Student: The target is a zinc-ribbon domain-containing protein from an unclassified Streptomyces.

Target sequence: MTRRTRFLVNEHPVIAAQWHPELNTELNLTLIGPGSHKSAFWQCDEGHVWQAQIHSLVAGTGCPQCAGYVPRGRAMRSQQPSMRDGCR

Starting antibody Fv: VH: QVQLVQSGAEVKKPGSSVKVSCKASGGSDSSALYSWVRQAPGQGLEWMGGIHLFPQKPNYAQKFQGRVTITADESTSTAYMELSSLRSEDTAVYYCAREKGLKKVKNFWGQGTLVTVSS VL: DIVMTQSPDSLAVSLGERATINCKSSQSVYYFLRKKNRLAWYQQKPGQPPKLLIYWASTRASGVPDRFSGSGSGTDFTLTISSLQAEDVAVYYCQQSINAQPTFGQGTKVEIK

The two are predicted to dock like this:
């Protein structure tokens, strides 16, 4: 209770920049630790939207559509991506 | 290049509803954000609401909350806006817009749909 | 809602001269996660839908001539047309999208003097 010293925005700013600004109304990004099991909505540089747990992104899970998991016009819930072009 | 084609002009009575469609010619993309913006004669632009195709959760301007319904059909690449309890002040051109990308944005607008509300 | 206020409401500029349009927001539109301002400029020519000119306050949209530039931060923003052309006669709108309630300015009409 006396302190929390590990915050996603401080330790992983590139991941935090993918936080969806409109779809996470029940969460406060500035209070979230990098190991959190909470699910959130994310948006990559290509604008793809997906849902995944915070710790999964910290562990290296990225945008599934850029990784090729979904047909054009769909998004997937979080998965282990195979890396391919289209998302930065 | 994406083109957005909207349904044709409509004349409506007060108290009725209108549903405007917006079809994207370039296919569906789950990254797309569809927005609805209206413009009354001689007036500026007014945002009404929008929908991300995933998770298909609409967001509405507070002014229209309760009167507007925005939906999308991924299989047909079509977005819809329905406005209920029409009043004469709802007479306007209704635009749909499609936005893709975040770092580099691509943005296209439909041709507009005139809705005239008169008795 | 964040109120977007443009000035002036209308502007007459000679061909080849500079046009300057200001936009002020009632609250900051700075998005700290990406260190950029969620501010866009749209052009609407008579009888046409709006067209995106500038996003992220200063980034030109594809196909937009480089005579259009955007600047500013926080609450104060400017659209500059460095050398006005005849095809630039239009109404210009700023728009913020920092939150789930995007809002437009009232518009600025640009005419040839």

Tutor: All structures and outcomes here are computed predictions, plausible but untested by measurement.

Student: With the binder's heavy (H:) and light (L:) chains numbered sequentially and target residues unprefixed, the first trial is H:S31N+H:L102K. The serine rests on H48, and the leucine on Q43 and D45. Is binding predicted to suffer?

Tutor: No, it improves, and this becomes the template, the design to beat. H:N31 adds hydrogen bonds to Q65 and the V49 backbone. H:K102 forms a salt bridge with D45 and bonds to the A17 and Q43 backbones. Either set of polar contacts could explain the gain.

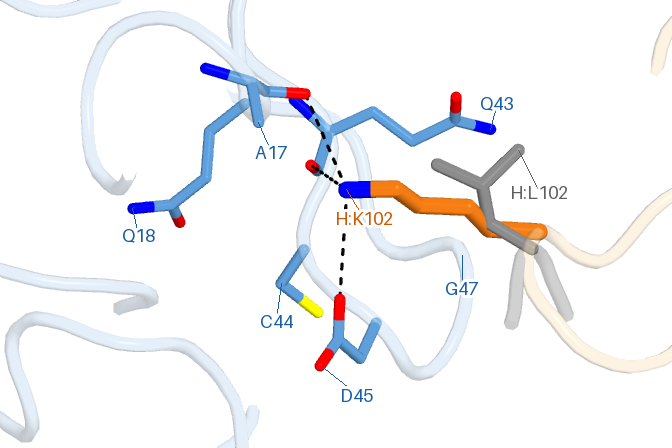
H:L102K near A17, Q43 and D45, with the old side chain gray, the new one orange and target residues blue. Dashes in these pictures mark polar contacts in a single prediction; the description keeps to bonds found in a majority of the models.

Student: In H:S30R+H:F54D+H:G101M, H:F54 starts against F41, V49, W50 and Q51, while H:S30 grazes R72 and H:G101 grazes Q43, E46 and G47. Should we expect to keep, gain or lose binding?

Tutor: Lose it, heavily. No reliable pose emerges. Putting a charge on that largely hydrophobic patch is one possible cause.

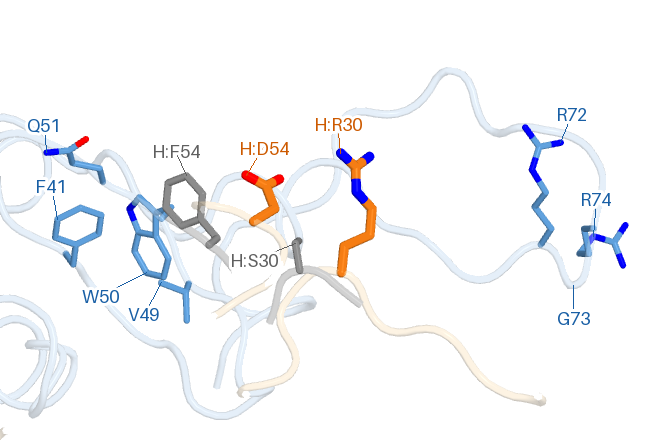
H:F54D and H:S30R with F41, V49, W50 and R72.

Student: For H:K103R+L:R34D, the lysine pairs with D45, and the arginine bonds to Q43 and the A17 and W19 backbones. Is the variant predicted to bind more tightly?

Tutor: No, far more weakly. Neither new residue holds a steady contact. Aspartate lacks arginine's reach and hydrogen-bond donors, which may matter here.

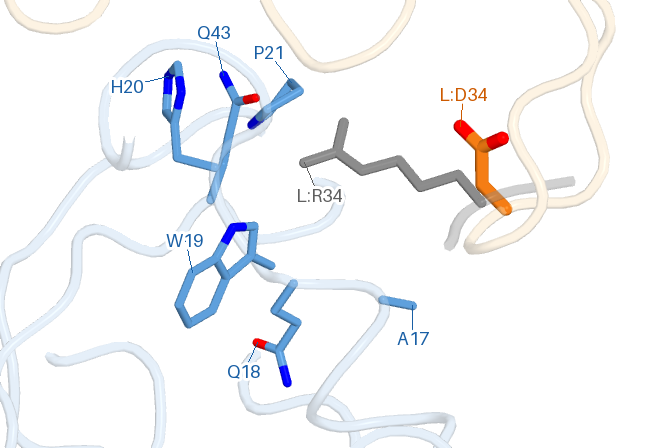
L:R34D with A17, W19 and Q43.

Student: H:S28 has no steady contact, and L:S97 brushes E22. Does H:S28D+L:S97D compromise modelled binding?

Tutor: Yes, severely. H:D28 finds no partner, while L:D97 sits close to E22, so repulsion is a likely contributor.

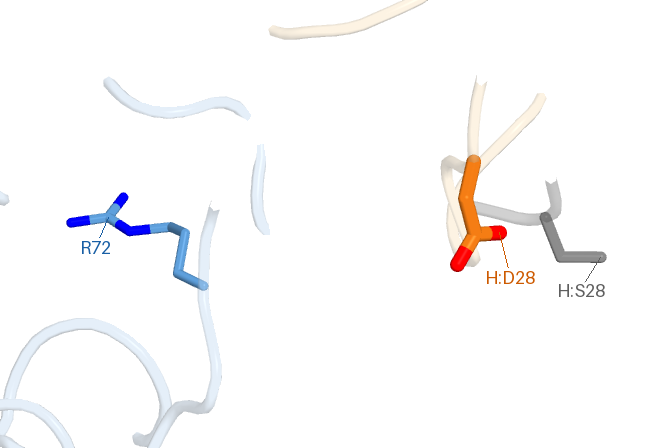
H:S28D with R72.

Student: H:F54I+H:P55N+L:Y31W changes the phenylalanine on the F41 patch, a proline against L23 and F41, and a tyrosine on P21. What is the forecast?

Tutor: A large loss, with no dependable pose. Three packing residues change together, so the blame cannot be assigned.

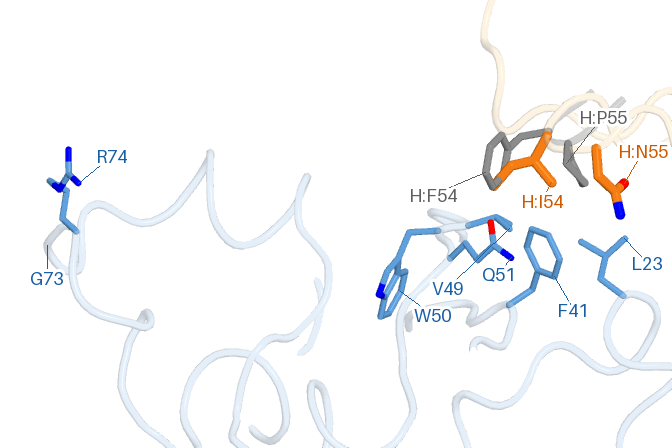
H:F54I and H:P55N with L23, F41, V49 and W50.

Student: H:S30N+H:K102S+L:R34E replaces the serine near R72, the lysine on D45 and the arginine on A17. Is tighter binding expected?

Tutor: No, much weaker. H:N30 and H:S102 only skim the target, and L:E34 loses contact. Removing two hydrogen-bonding cations from around A17 and Q43 probably hurts.

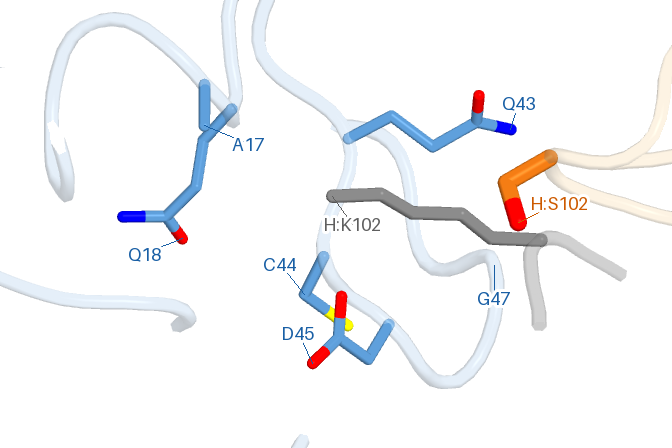
H:K102S with A17, Q43 and D45.

Student: In H:L33K+H:H52W+H:E99R, the leucine grazes E22, the histidine bonds to E22 and touches L23, and the glutamate has no steady partner. Is predicted binding compromised?

Tutor: No, it improves, and all three swaps enter the template. H:K33 and H:R99 both form salt bridges with E22. H:W52 keeps the hydrogen bond and spreads over H20, E22, L23 and V49. Complementary charge and broader packing may both help.

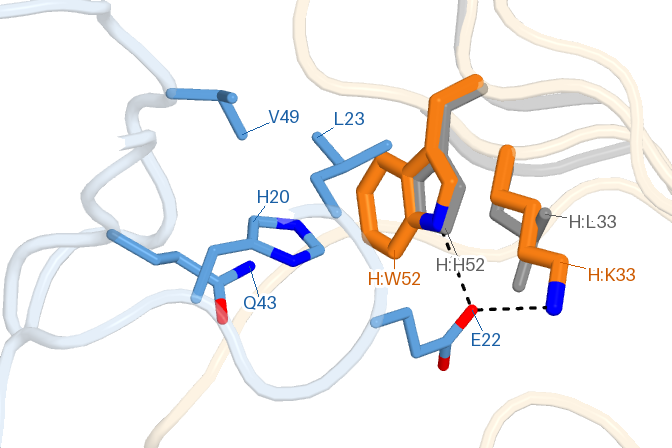
H:H52W and H:L33K with H20, E22, L23 and V49.

Student: H:F54A+L:F32D removes one ring from the F41 patch and another that brushes T30. Is binding likely to hold, rise or fall?

Tutor: It is likely to fall. H:A54 only grazes V49, and L:D32 has no steady contact. The larger packing loss at H:54 is the likelier cause.

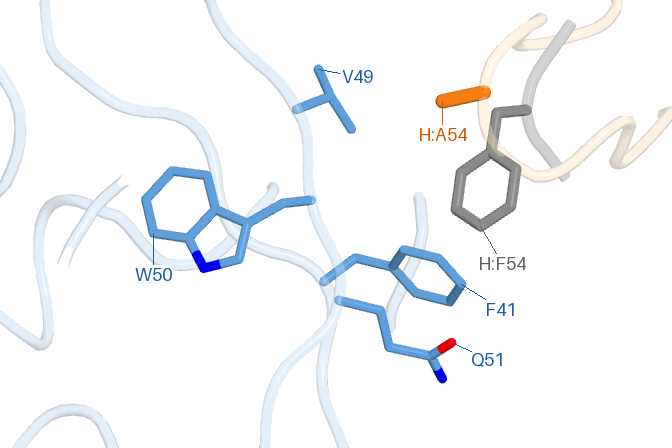
H:F54A with F41, V49, W50 and Q51.

Student: H:N31S+H:K102F changes the residues bonded to V49 and Q65, and to A17, Q43 and D45. Does the model bind more tightly?

Tutor: No, about equally, so the template stays. H:S31 keeps the V49 bond, and H:F102 lies against Q43. L:R34 now pairs with D45, perhaps covering for the lysine.

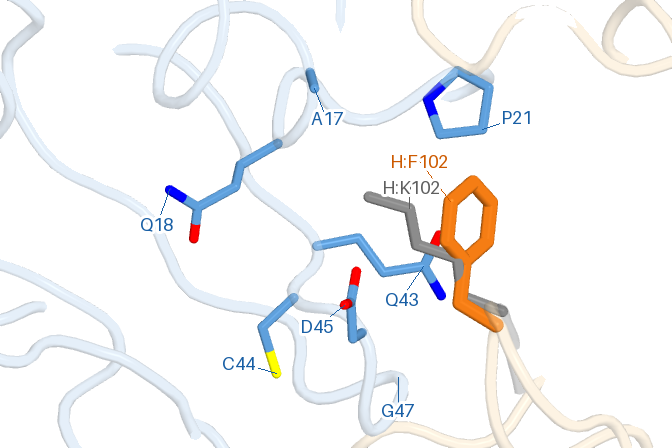
H:K102F with A17, Q43 and D45.

Student: Before H:K103R+L:Y31L, the lysine pairs with D45, and the tyrosine covers P21 and bonds to the W19 backbone. Does binding suffer in the prediction?

Tutor: No, it matches the template, which stays. H:R103 holds D45 through its backbone and pairs with E46, possibly offsetting L:L31's faint contact with P21. This points toward L:R34D in the earlier loss involving H:K103R.

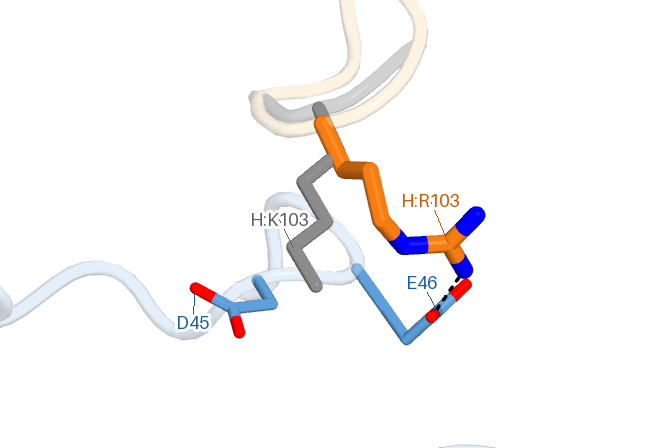
H:K103R with D45 and E46.

Student: H:K102E+L:A100L reverses the charge paired with D45 and enlarges an alanine with no steady contact. Which way is binding expected to go?

Tutor: Up, and both swaps join the template. L:L100 packs against E22, while H:E102 keeps only packing on D45. H:K57 gains a bond to T25, and L:R34 one to the Q43 backbone. These may outweigh the lost lysine bonds, but the contacts don't explain why an acid suits a place beside D45.

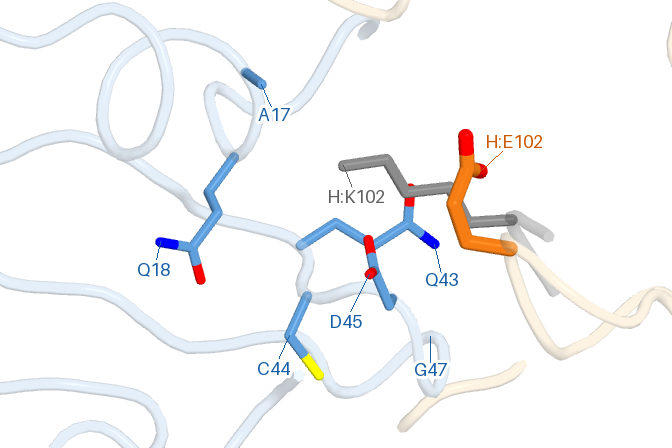
H:K102E with A17, Q43 and D45.

Student: In H:E102K+L:R34D, the glutamate rests on D45, and the arginine links A17, Q43 and D45. Is predicted binding tighter?

Tutor: No, essentially unchanged, and the template stands. L:D34 loses contact, but H:K102 bonds to the same A17 and Q43 backbones. It may substitute for the arginine here, although it did not rescue L:R34D in the earlier template.

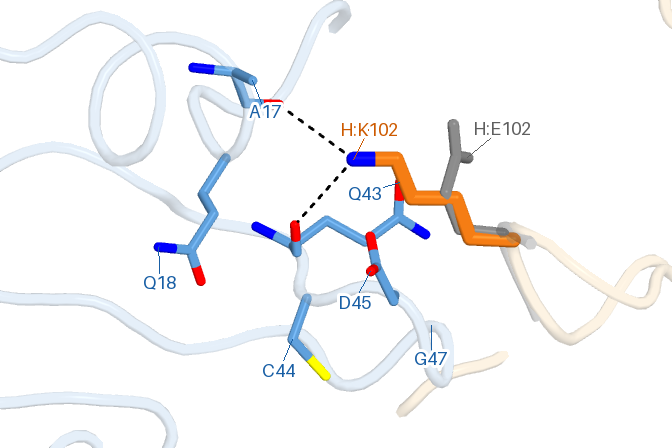
H:E102K with A17, Q43 and D45.

Student: For H:N31Y+H:F54E+H:P55I, the asparagine bonds to V49 and Q65, the phenylalanine now also reaches A75, M76 and R77, and the proline touches L23 and F41. Is modelled binding compromised?

Tutor: Yes, greatly. H:Y31 gives up the V49 bond but still packs, as does H:I55, whereas H:E54 has no steady contact. Losing the ring is again the main suspect.

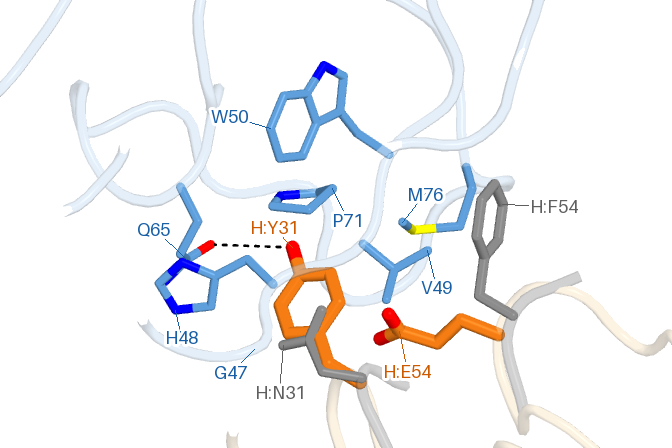
H:N31Y and H:F54E with H48, V49, W50, Q65 and M76.

Student: H:W52F+H:K103R+L:L33F alters the tryptophan over H20, E22, L23 and V49, the lysine on D45, and a leucine on A16, W19 and L29. Should binding hold, rise or fall?

Tutor: It is predicted to hold, leaving the template in place. H:F52 still covers H20, E22 and L23, H:R103 pairs with E46, and L:F33 meets V9, L29 and T30. Similar chemistry seems to suffice.

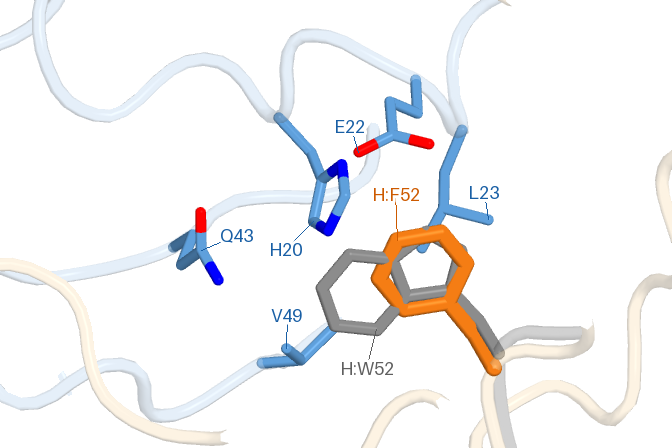
H:W52F with H20, E22, L23 and V49.

Student: L:R34D+L:R38L removes the arginine linking A17, Q43 and D45, and another that grazes P21. Is the computed binding tighter?

Tutor: No, far weaker. L:D34 merely brushes A17, and L:L38 has no steady contact. With H:E102 present, no lysine can fill in, and acids probably crowd D45. Losing L:R38 may also contribute.

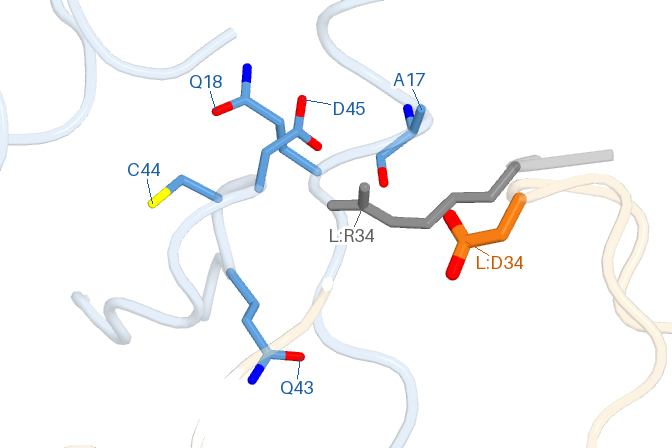
L:R34D with A17, Q43 and D45.

Student: H:N31Y+H:W52N replaces the asparagine bonded to V49 and Q65 and the tryptophan spanning H20 to V49. Does predicted binding suffer?

Tutor: Yes, sharply. H:Y31 packs without either hydrogen bond, and H:N52 bonds to E22 but loses the packing. Since phenylalanine was tolerated, ring coverage seems more valuable than that bond, though H:N31Y may share the blame.

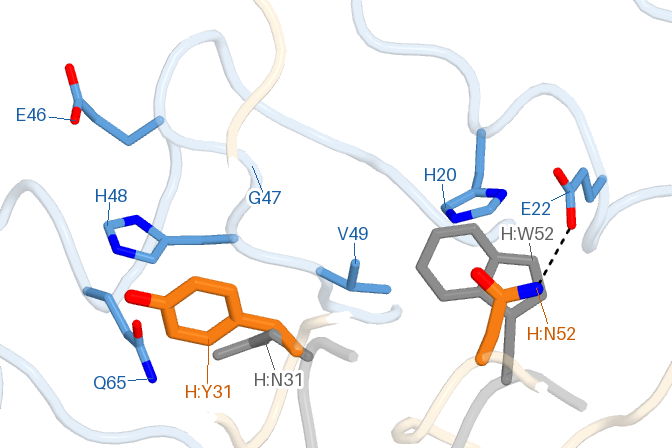
H:N31Y and H:W52N with H20, E22, H48, V49 and Q65.

Student: In H:S28L+H:E102K+H:V105A, only the glutamate has a steady contact, with D45. What is expected?

Tutor: Binding likely stays level, so the template remains. H:K102 packs on D45, and the other two make no steady contact. Charge at H:102 seems secondary here, hinting that L:A100L drove the earlier gain.

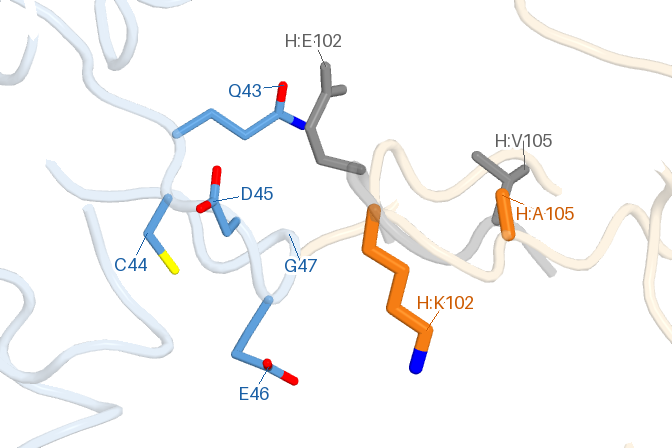
H:E102K and H:V105A with Q43, D45 and E46.

Student: Which design is best overall?

Tutor: The one carrying H:S31N+H:L33K+H:H52W+H:E99R+H:L102E+L:A100L, predicted to bind far better than the start, with a confidently modelled interface.

Final sequence: VH: QVQLVQSGAEVKKPGSSVKVSCKASGGSDSNAKYSWVRQAPGQGLEWMGGIWLFPQKPNYAQKFQGRVTITADESTSTAYMELSSLRSEDTAVYYCARRKGEKKVKNFWGQGTLVTVSS VL: DIVMTQSPDSLAVSLGERATINCKSSQSVYYFLRKKNRLAWYQQKPGQPPKLLIYWASTRASGVPDRFSGSGSGTDFTLTISSLQAEDVAVYYCQQSINLQPTFGQGTKVEIK

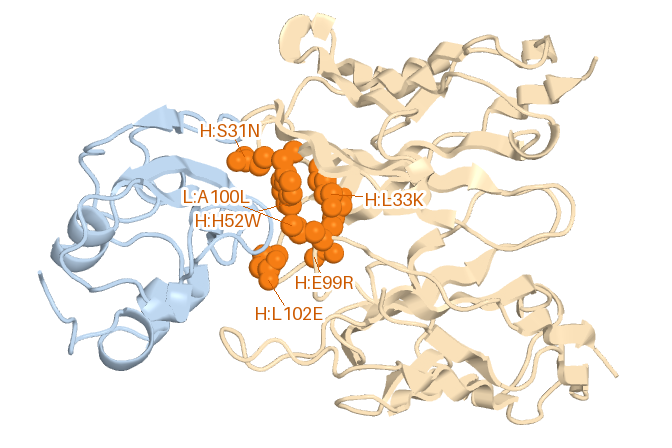
The whole final complex, with the target pale blue, the binder pale orange and side chains that differ from the start as orange spheres.

Student: What does this target want from a binder?

Tutor: The predictions favor phenylalanine at H:54 on the F41, V49 and W50 patch, beside H:P55, and an aromatic ring at H:52 over H20, E22 and L23. Around E22 they favor positive charge, notably H:K33, and packing from L:L100. They also favor a small polar residue at H:31 for the V49 backbone, a hydrophobic one at L:33 near L29, lysine or arginine at H:103 by D45, and arginine at L:34 for A17, Q43 and D45. H:102 accepts varied side chains while that arginine remains.

They argue against losing either ring at H:52 or H:54, adding an acid beside E22, or making L:34 acidic, which was tolerated only once, alongside H:K102. Since the swaps came in groups, each preference is an inference.